# Reading a Nanobody Interface Swap by Swap

The most distinctive residue of this site is a tryptophan: a broad aromatic surface on a target helix, with positively charged neighbors on the same helix and glutamates on a second helix nearby. A binder here has to cover greasy surface and answer charges of both signs. The target is a G domain-containing protein from Bacillota, and the sequence shown may be only one domain of it. The binder is a nanobody, a single antibody domain that makes contact mainly through three loops, CDR1, CDR2 and CDR3.

Target sequence: MLNIRIGVVGNCVAGKSTLVTALRDKGYNAVNIPQEHSVSKKFWRRLTPDVIIYLRCTLETARQRRRIPWGQERLDEQWELLAEVREAAHIMILTDALTKEQVLAVAEQALSQYTQKEIN

Starting binder sequence: QVQLQESGGGLVQPGGSLRLSCTASESIVRFLGMGWYRQISGKERELVARIRGRKGYTDYSDSVKGRFTITRDNTKNTVYLQMNSLKRGDTAVYYCNARRIYNGRVEEIWGQGTQVTVSS

Here is the predicted structure of the unmutated complex.
Amino acid sequence: MLNIRIGVVGNCVAGKSTLVTALRDKGYNAVNIPQEHSVSKKFWRRLTPDVIIYLRCTLETARQRRRIPWGQERLDEQWELLAEVREAAHIMILTDALTKEQVLAVAEQALSQYTQKEIN
Amino acid sequence: QVQLQESGGGLVQPGGSLRLSCTASESIVRFLGMGWYRQISGKERELVARIRGRKGYTDYSDSVKGRFTITRDNTKNTVYLQMNSLKRGDTAVYYCNARRIYNGRVEEIWGQGTQVTVSS
């Protein structure tokens, strides 16, 4: 089990809260970094995550998940607004076509790639 | 144990340039980040520059912005600090730093330091 601080960021409806809950249920120290904090390096840098996971999804997926009144221009705007935290991210997950269990599995697999080789 | 070897320090006149190198004893691809700190005589060690994340997001202290550039070469397991327009106030011992996950925890790894002296 990793004793590290994990920050989860990404566009609206990408599945951040769901992944954070699932990670916490597995014993990880994970936090959801809300969008307004993710666009300001003063805020997300003060949270001092060791690992940053960036979640994203397409407009089609967002509409399937929630009733939303906005379109692709809003997602493109968020992509640009989140550029700094996106470039600082260690892990990026496209959540399209993935269940919440599959997103957790992808996240855990990606996290394991940062773990050094096991020694008996 | 990961070891960090710094090189490139020395004596230089104000306005001059130096390039510091820091080579890790193993692959840096799985590191969370690497960077440079310095200790000016009589002061606490302070961040100079760091590079982190998959895309290589860079941070600089305000005192070096525009003058210093950090770069990363994963194929050589090395980070570089290009130091231009050096000032007497840049005189310090410069330490390479790396962060990785080891045994489920964040491990900080430090080099032994390299002296940079800016003097006429």

Residues are numbered sequentially along each chain. Every structure and every outcome below was computed, not measured in the laboratory.

The tryptophan is the target's W44, and in the starting model the binder's Y57 packed against it. Nearby, the binder's D59 formed a salt bridge with the target's R45. On the other side of the site, the binder's R99 paired with the target's D50, while I101 and V106 covered the target's I4. Each round below made one or more swaps in the parent sequence, the best design so far.

## Round 1: R54S

Looking at R54S, the predicted binding verdict was unfavorable, by a wide margin. R54 sits in CDR2, where its backbone hydrogen-bonded to the backbone of the target's A89. With S54, the model no longer placed the binder confidently. Serine also has a backbone able to form that bond, so the contacts alone do not explain the loss. The parent sequence kept R54.

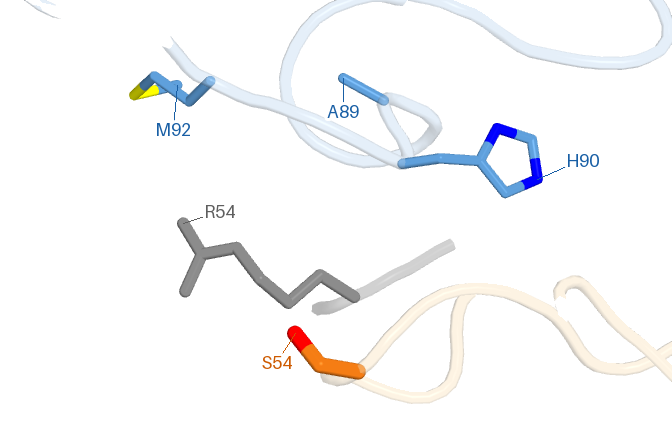
Close-up of R54S near the target's A89, H90 and M92, with the old side chain gray, the new one orange and target residues blue. Here and below, any dashes link polar atoms that lie close in one sampled model; a bond that most other predictions lack is treated as absent in the text.

## Round 2: L32F

Summary for L32F: a large predicted setback. In CDR1, L32 packed against the target's D50, H90 and Y114, and its backbone hydrogen-bonded to H90. None of this could be confidently assigned to F32. Phenylalanine is also apolar but is bulkier and flat, so a poor fit in leucine's space is a reasonable inference. L32 stayed.

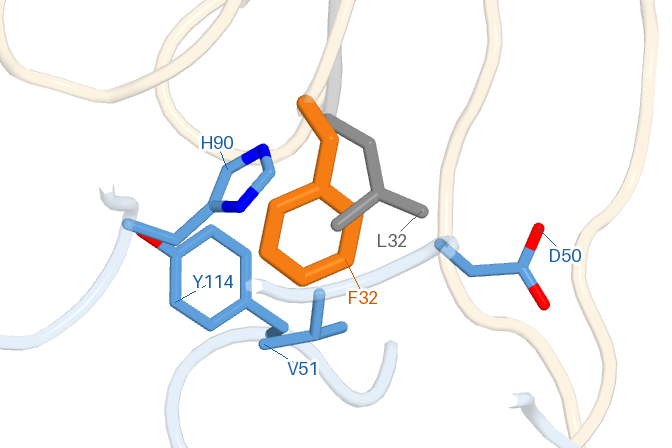
Close-up of L32F, laid onto the parent's pose, with the target's D50, V51, H90 and Y114.

## Round 3: V106Y

Applied to this binder, V106Y was predicted to be strongly detrimental to binding the target. V106, late in CDR3, is a small apolar residue that packed on the target's I4 and D50. The model with Y106 gave no trustworthy arrangement of the interface. Tyrosine is much larger, and probably needs more room than valine's place offers. The parent sequence was unchanged.

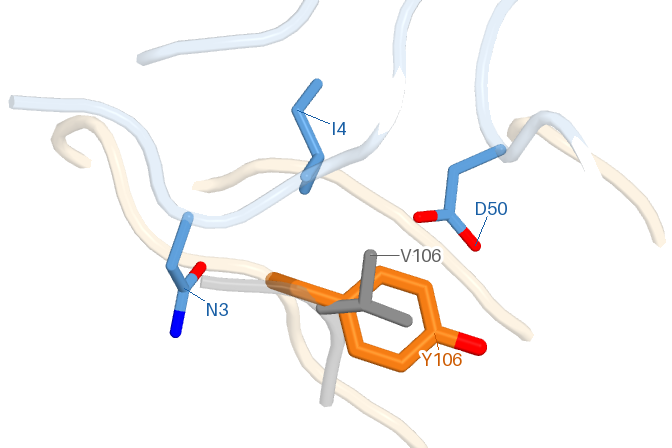
Close-up of V106Y beside the target's N3, I4 and D50.

## Round 4: I101L

With I101L, the binder was predicted to bind the target about as strongly as before. I101, in CDR3, packed on the target's I4 and Y114, and L101 did the same. The new model added a backbone-to-backbone hydrogen bond between L101 and the target's Q116, and a hydrogen bond from the binder's R100 to Q116. It lost the packing of the binder's L32 on D50 and of V106 on I4. Leucine and isoleucine are similar in size and equally greasy, which likely explains the small effect. With no clear gain, I101 was retained.

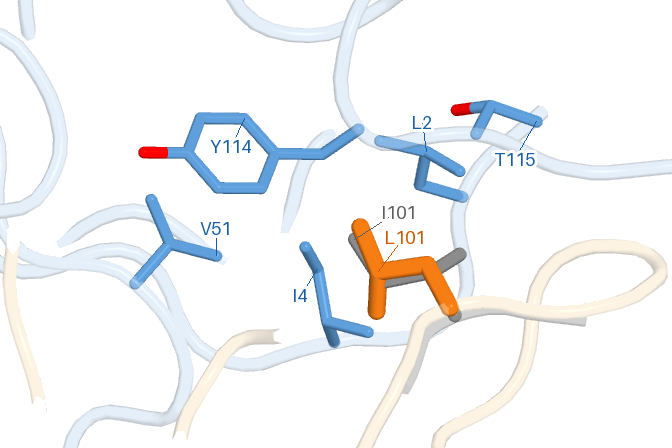
Close-up of I101L with the target's L2, I4, V51, Y114 and T115.

## Round 5: R30E

Introduced into the binder, R30E gave a predicted affinity that was badly compromised. The side chain of R30, in CDR1, hydrogen-bonded to the backbone of the target's Q113 and T115 and packed on Q113. No reliable contacts remained for E30. The swap replaces a long, positive side chain with a shorter, negative one, which is probably ill suited to the same backbone contacts. R30 remained in the parent sequence.

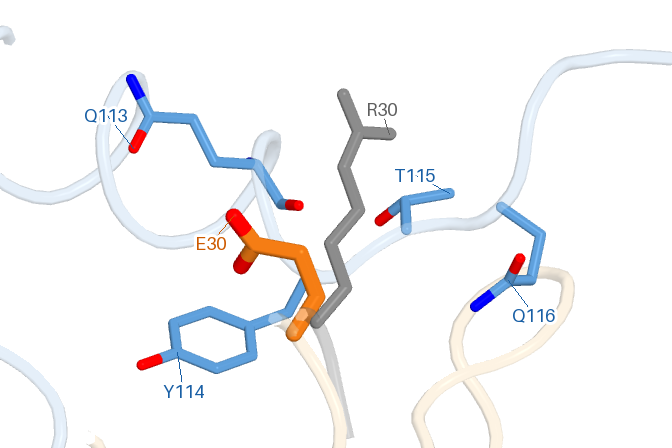
Close-up of R30E, laid onto the parent's pose, near the target's Q113, Y114, T115 and Q116.

## Round 6: K55E and R99F

Looking at K55E with R99F, the predicted binding verdict was heavily unfavorable. In CDR2, K55 packed on the target's E87; in CDR3, R99 formed a salt bridge with the target's D50. Neither replacement was confidently placed. Both swaps remove a positive charge facing a negative one, a plausible cause, but the round cannot say which mattered more. Both original residues stayed.

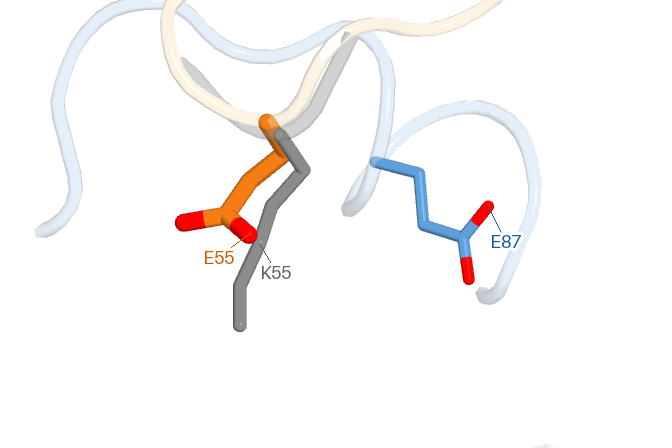
Close-up of K55E, laid onto the parent's pose, beside the target's E87.

## Round 7: G53L

Summary for G53L: a large setback, as predicted. G53, in CDR2, made only glancing contact with the target's E87, A88, A89 and H90. Once leucine took its place, the predicted interface lost its definition. Glycine has no side chain, so the likely problem is bulk added where the loop already lies close to the target. G53 was kept.

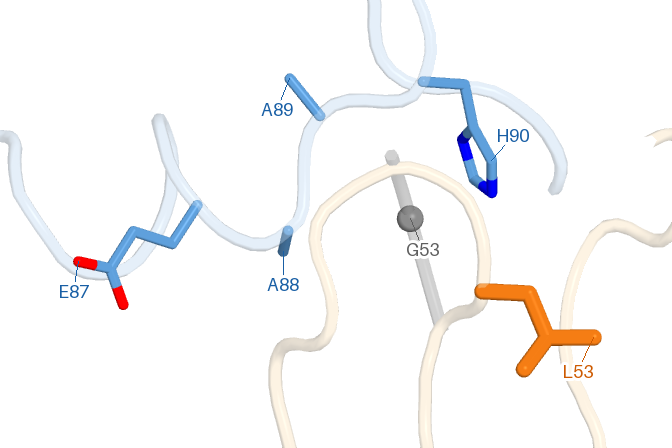
Close-up of G53L, laid onto the parent's pose, with the target's E87, A88, A89 and H90.

## Round 8: R54P and K55R

Applied to this binder, R54P and K55R together were predicted to be beneficial for binding the target, a plain improvement. The backbone bond between R54 and the target's A89 disappeared, and P54 packed on H90 instead. R55 still packed on E87, as K55 had, and its side chain now hydrogen-bonded to the backbone of the target's R86 and A89. Elsewhere, the binder's Y102 gained packing on K117. Arginine keeps lysine's positive charge and can form more hydrogen bonds, which may have helped, but the pair was not separated. Both swaps entered the parent sequence.

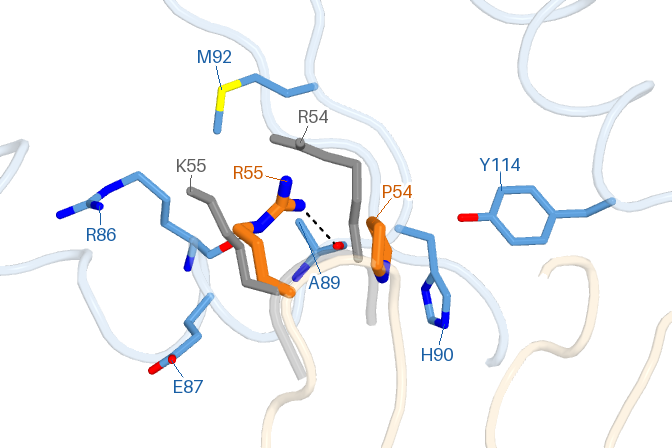
Close-up of R54P and K55R with the target's R86, E87, A89, H90, M92 and Y114.

## Round 9: R30N

With R30N, the binder was predicted to bind the target far less strongly. In the new parent, the side chain of R30 hydrogen-bonded to the backbone of the target's Q113 and packed on that residue. The model could not settle N30 into any dependable contact. Asparagine is polar but much shorter and uncharged, so it probably lacks the reach. R30 stayed.

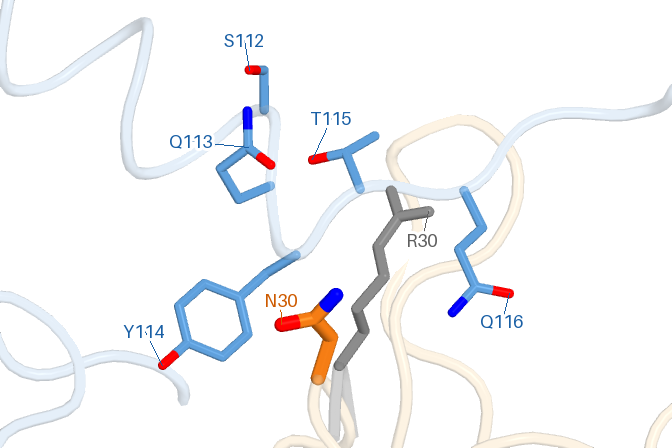
Close-up of R30N, laid onto the parent's pose, near the target's S112, Q113, Y114, T115 and Q116.

## Round 10: R52F and N103V

Introduced into the binder, R52F and N103V gave a predicted affinity that was severely compromised. R52, in CDR2, only grazed the target's W44, R45 and P49. N103, in CDR3, did more: its backbone bonded to that of the target's Q116, and its side chain hydrogen-bonded to the backbone of E118. Neither new residue had a confident position. Valine's side chain cannot form hydrogen bonds, so losing the E118 contact is one likely cost, though R52F may have contributed. Neither swap was carried forward.

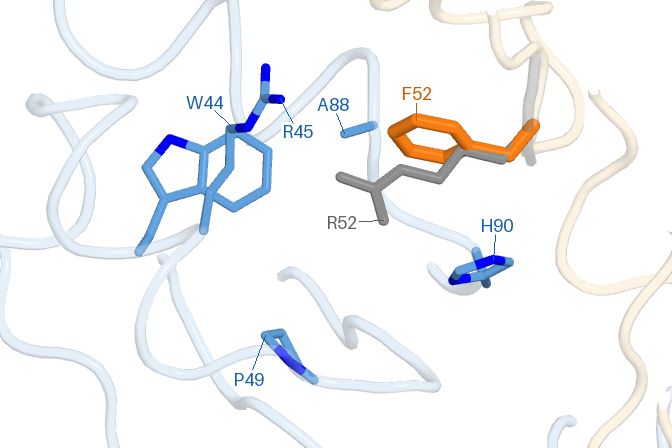
Close-up of R52F, laid onto the parent's pose, with the target's W44, R45, P49, A88 and H90.

## Round 11: L32M and R105H

Looking at L32M with R105H, the predicted binding verdict was unfavorable, and strongly so. L32 packed on the target's D50, H90 and Y114, with a backbone hydrogen bond to H90, while R105, in CDR3, packed on N3. Both sets of contacts became uncertain. Methionine is apolar like leucine but longer and more flexible, which may suit this spot less well; the share due to R105H is unknown. The parent sequence did not change.

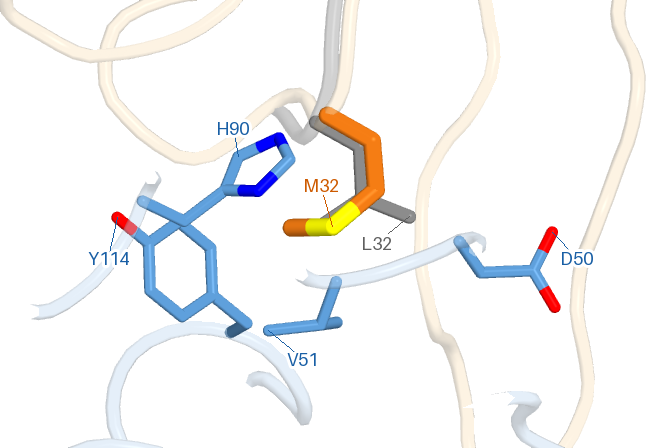
Close-up of L32M beside the target's D50, V51, H90 and Y114.

## Round 12: R52Q

Summary for R52Q: a large predicted improvement. R52 had only grazed the target's W44, R45 and P49, whereas the side chain of Q52 hydrogen-bonded to the backbone of A88. The binder's L32 lost its packing on D50, evidently a tolerable price. Glutamine is polar and uncharged, and the new hydrogen bond is the likeliest source of the gain. As this swap was made alone, the predicted benefit belongs to it. Q52 joined the parent sequence.

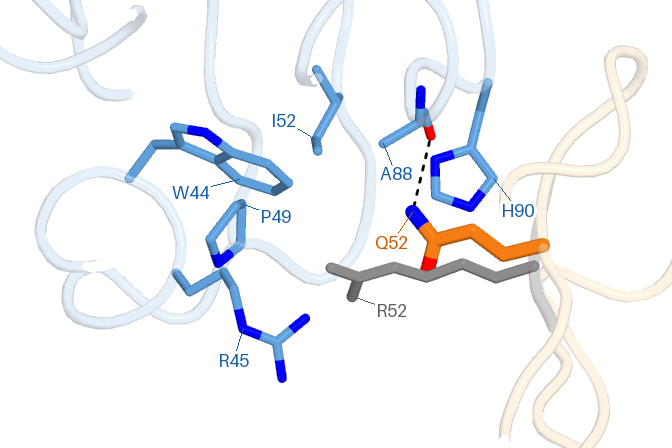
Close-up of R52Q with the target's W44, R45, P49, I52, A88 and H90.

## Round 13: R99Q and I101H

Applied to this binder, R99Q and I101H together were predicted to be highly detrimental to binding the target. R99 held its salt bridge with the target's D50. I101 packed on I4, Y114 and T115, and its backbone bonded to that of Q116. The model offered no firm placement for either replacement. Glutamine carries no charge to pair with D50, and histidine is more polar than isoleucine; either change could be responsible. Both originals stayed.

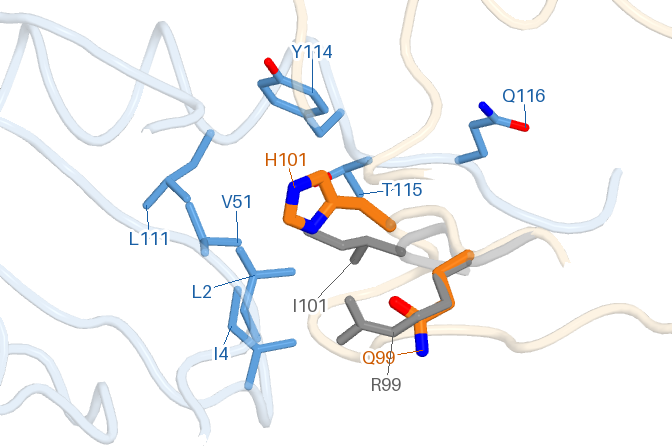
Close-up of R99Q and I101H, laid onto the parent's pose, with the target's L2, I4, V51, L111, Y114, T115 and Q116.

## Round 14: R99H and I101M

With R99H and I101M, the binder was predicted to bind the target much less strongly. The same contacts were at stake: the salt bridge from R99 to the target's D50, and the apolar cover I101 gave I4, Y114 and T115. Again the predicted interface dissolved into uncertainty. Histidine is shorter than arginine and mostly uncharged at neutral pH, so a weakened pairing with D50 is a fair inference, but I101M was not tested alone. The parent sequence held.

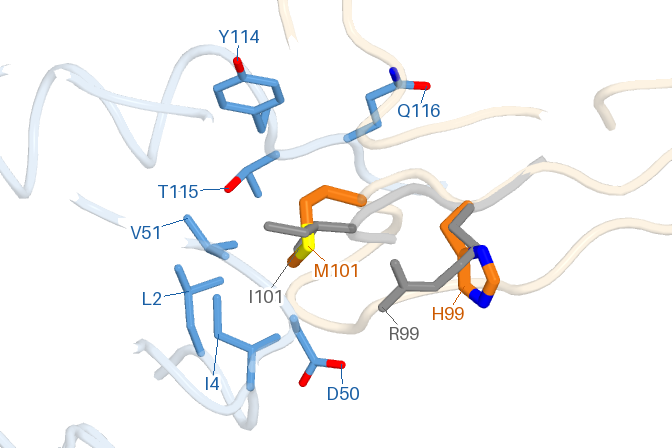
Close-up of R99H and I101M, laid onto the parent's pose, near the target's L2, I4, D50, V51, Y114, T115 and Q116.

## Round 15: V29S

Introduced into the binder, V29S gave a predicted affinity that was essentially conserved. V29, in CDR1, lay at the margin of the interface, just brushing the target's Y114, and S29 did likewise. Exchanging an apolar side chain for a small polar one probably matters little where contact is so slight. V29 was retained.

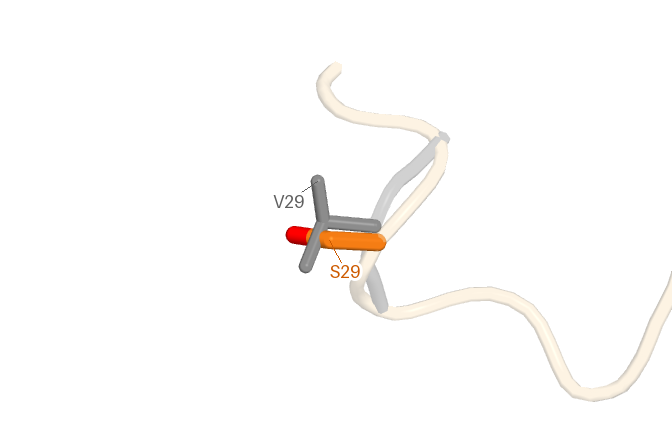
Close-up of V29S, where no target residue is close enough to be drawn.

## Round 16: V29S and G33D

Looking at V29S with G33D, the predicted binding verdict was neutral. S29 lost even the slight contact V29 had with the target's Y114, and neither G33 nor D33, also in CDR1, touched the target steadily. Elsewhere, the binder's Q52 gained packing on H90 and N103 on E118, without a clear overall benefit. Positions this far from the target plausibly have little direct influence. Neither swap was adopted.

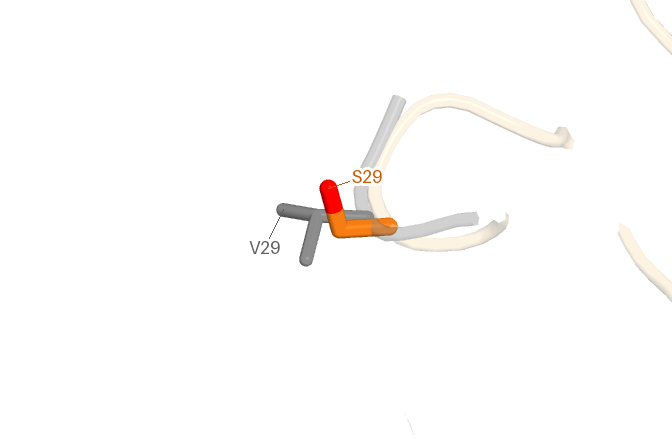
Close-up of V29S from the pair with G33D, where no target residue is close enough to be drawn.

## Round 17: R99P and R105I

Summary for R99P with R105I: a large setback by prediction. R99 again supplied the salt bridge to the target's D50, while R105 merely skimmed N3 and I4. Neither P99 nor I105 could be located with confidence. Proline has no charge to offer D50, the more evident loss, although the pair leaves the effect of R105I unresolved. The parent sequence stayed as it was.

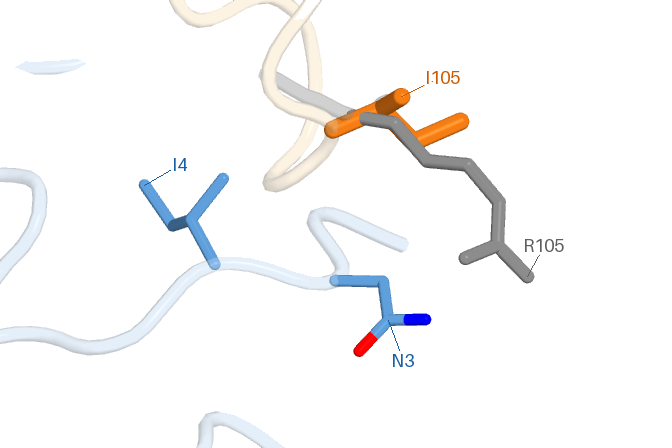
Close-up of R105I, laid onto the parent's pose, with the target's N3 and I4.

## The final design

The best design was the parent sequence from round 12, carrying R52Q, R54P and K55R. It was predicted to bind far better than the start, with a confidently modelled interface. Whether it binds in reality is unknown.

Final binder sequence: QVQLQESGGGLVQPGGSLRLSCTASESIVRFLGMGWYRQISGKERELVARIQGPRGYTDYSDSVKGRFTITRDNTKNTVYLQMNSLKRGDTAVYYCNARRIYNGRVEEIWGQGTQVTVSS

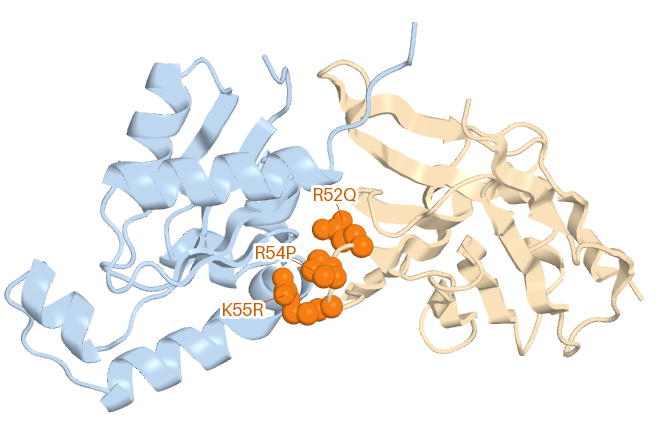
The whole final complex, with the target pale blue, the binder pale orange and the side chains that differ from the start shown as orange spheres.

## What this target wants from a binder

The predictions favor a long, positive side chain at binder position 30, where arginine reaches the backbone of the target's Q113; both the negative and the short polar replacement failed. They also favor arginine at 99, opposite the target's D50. Every uncharged or mostly uncharged substitute there did badly, though always alongside another swap.

Apolar residues of the right shape suit the surface around the target's I4, H90 and Y114. Leucine fits at 32, and a small valine at 106 is favored over tyrosine. At 101, isoleucine and leucine looked interchangeable; histidine and methionine appeared only in failing pairs, so their own effects remain open.

In CDR2, glutamine at 52 has the clearest support, through its hydrogen bond to the backbone of the target's A88. Glycine at 53 should stay small. Proline at 54 and arginine at 55 are favored as a pair, with a positive charge at 55 suiting the target's E87. N103 is worth keeping for its bonds to Q116 and E118, though its replacement was tested only with R52F.

Y57 on the target's W44, and D59 facing K41 and R45, were never varied; their contacts argue for leaving them alone. Above all, the predictions advise against adding bulk where the chains lie close, or removing a charge that has a partner. Position 29, at the rim, appears to be freer.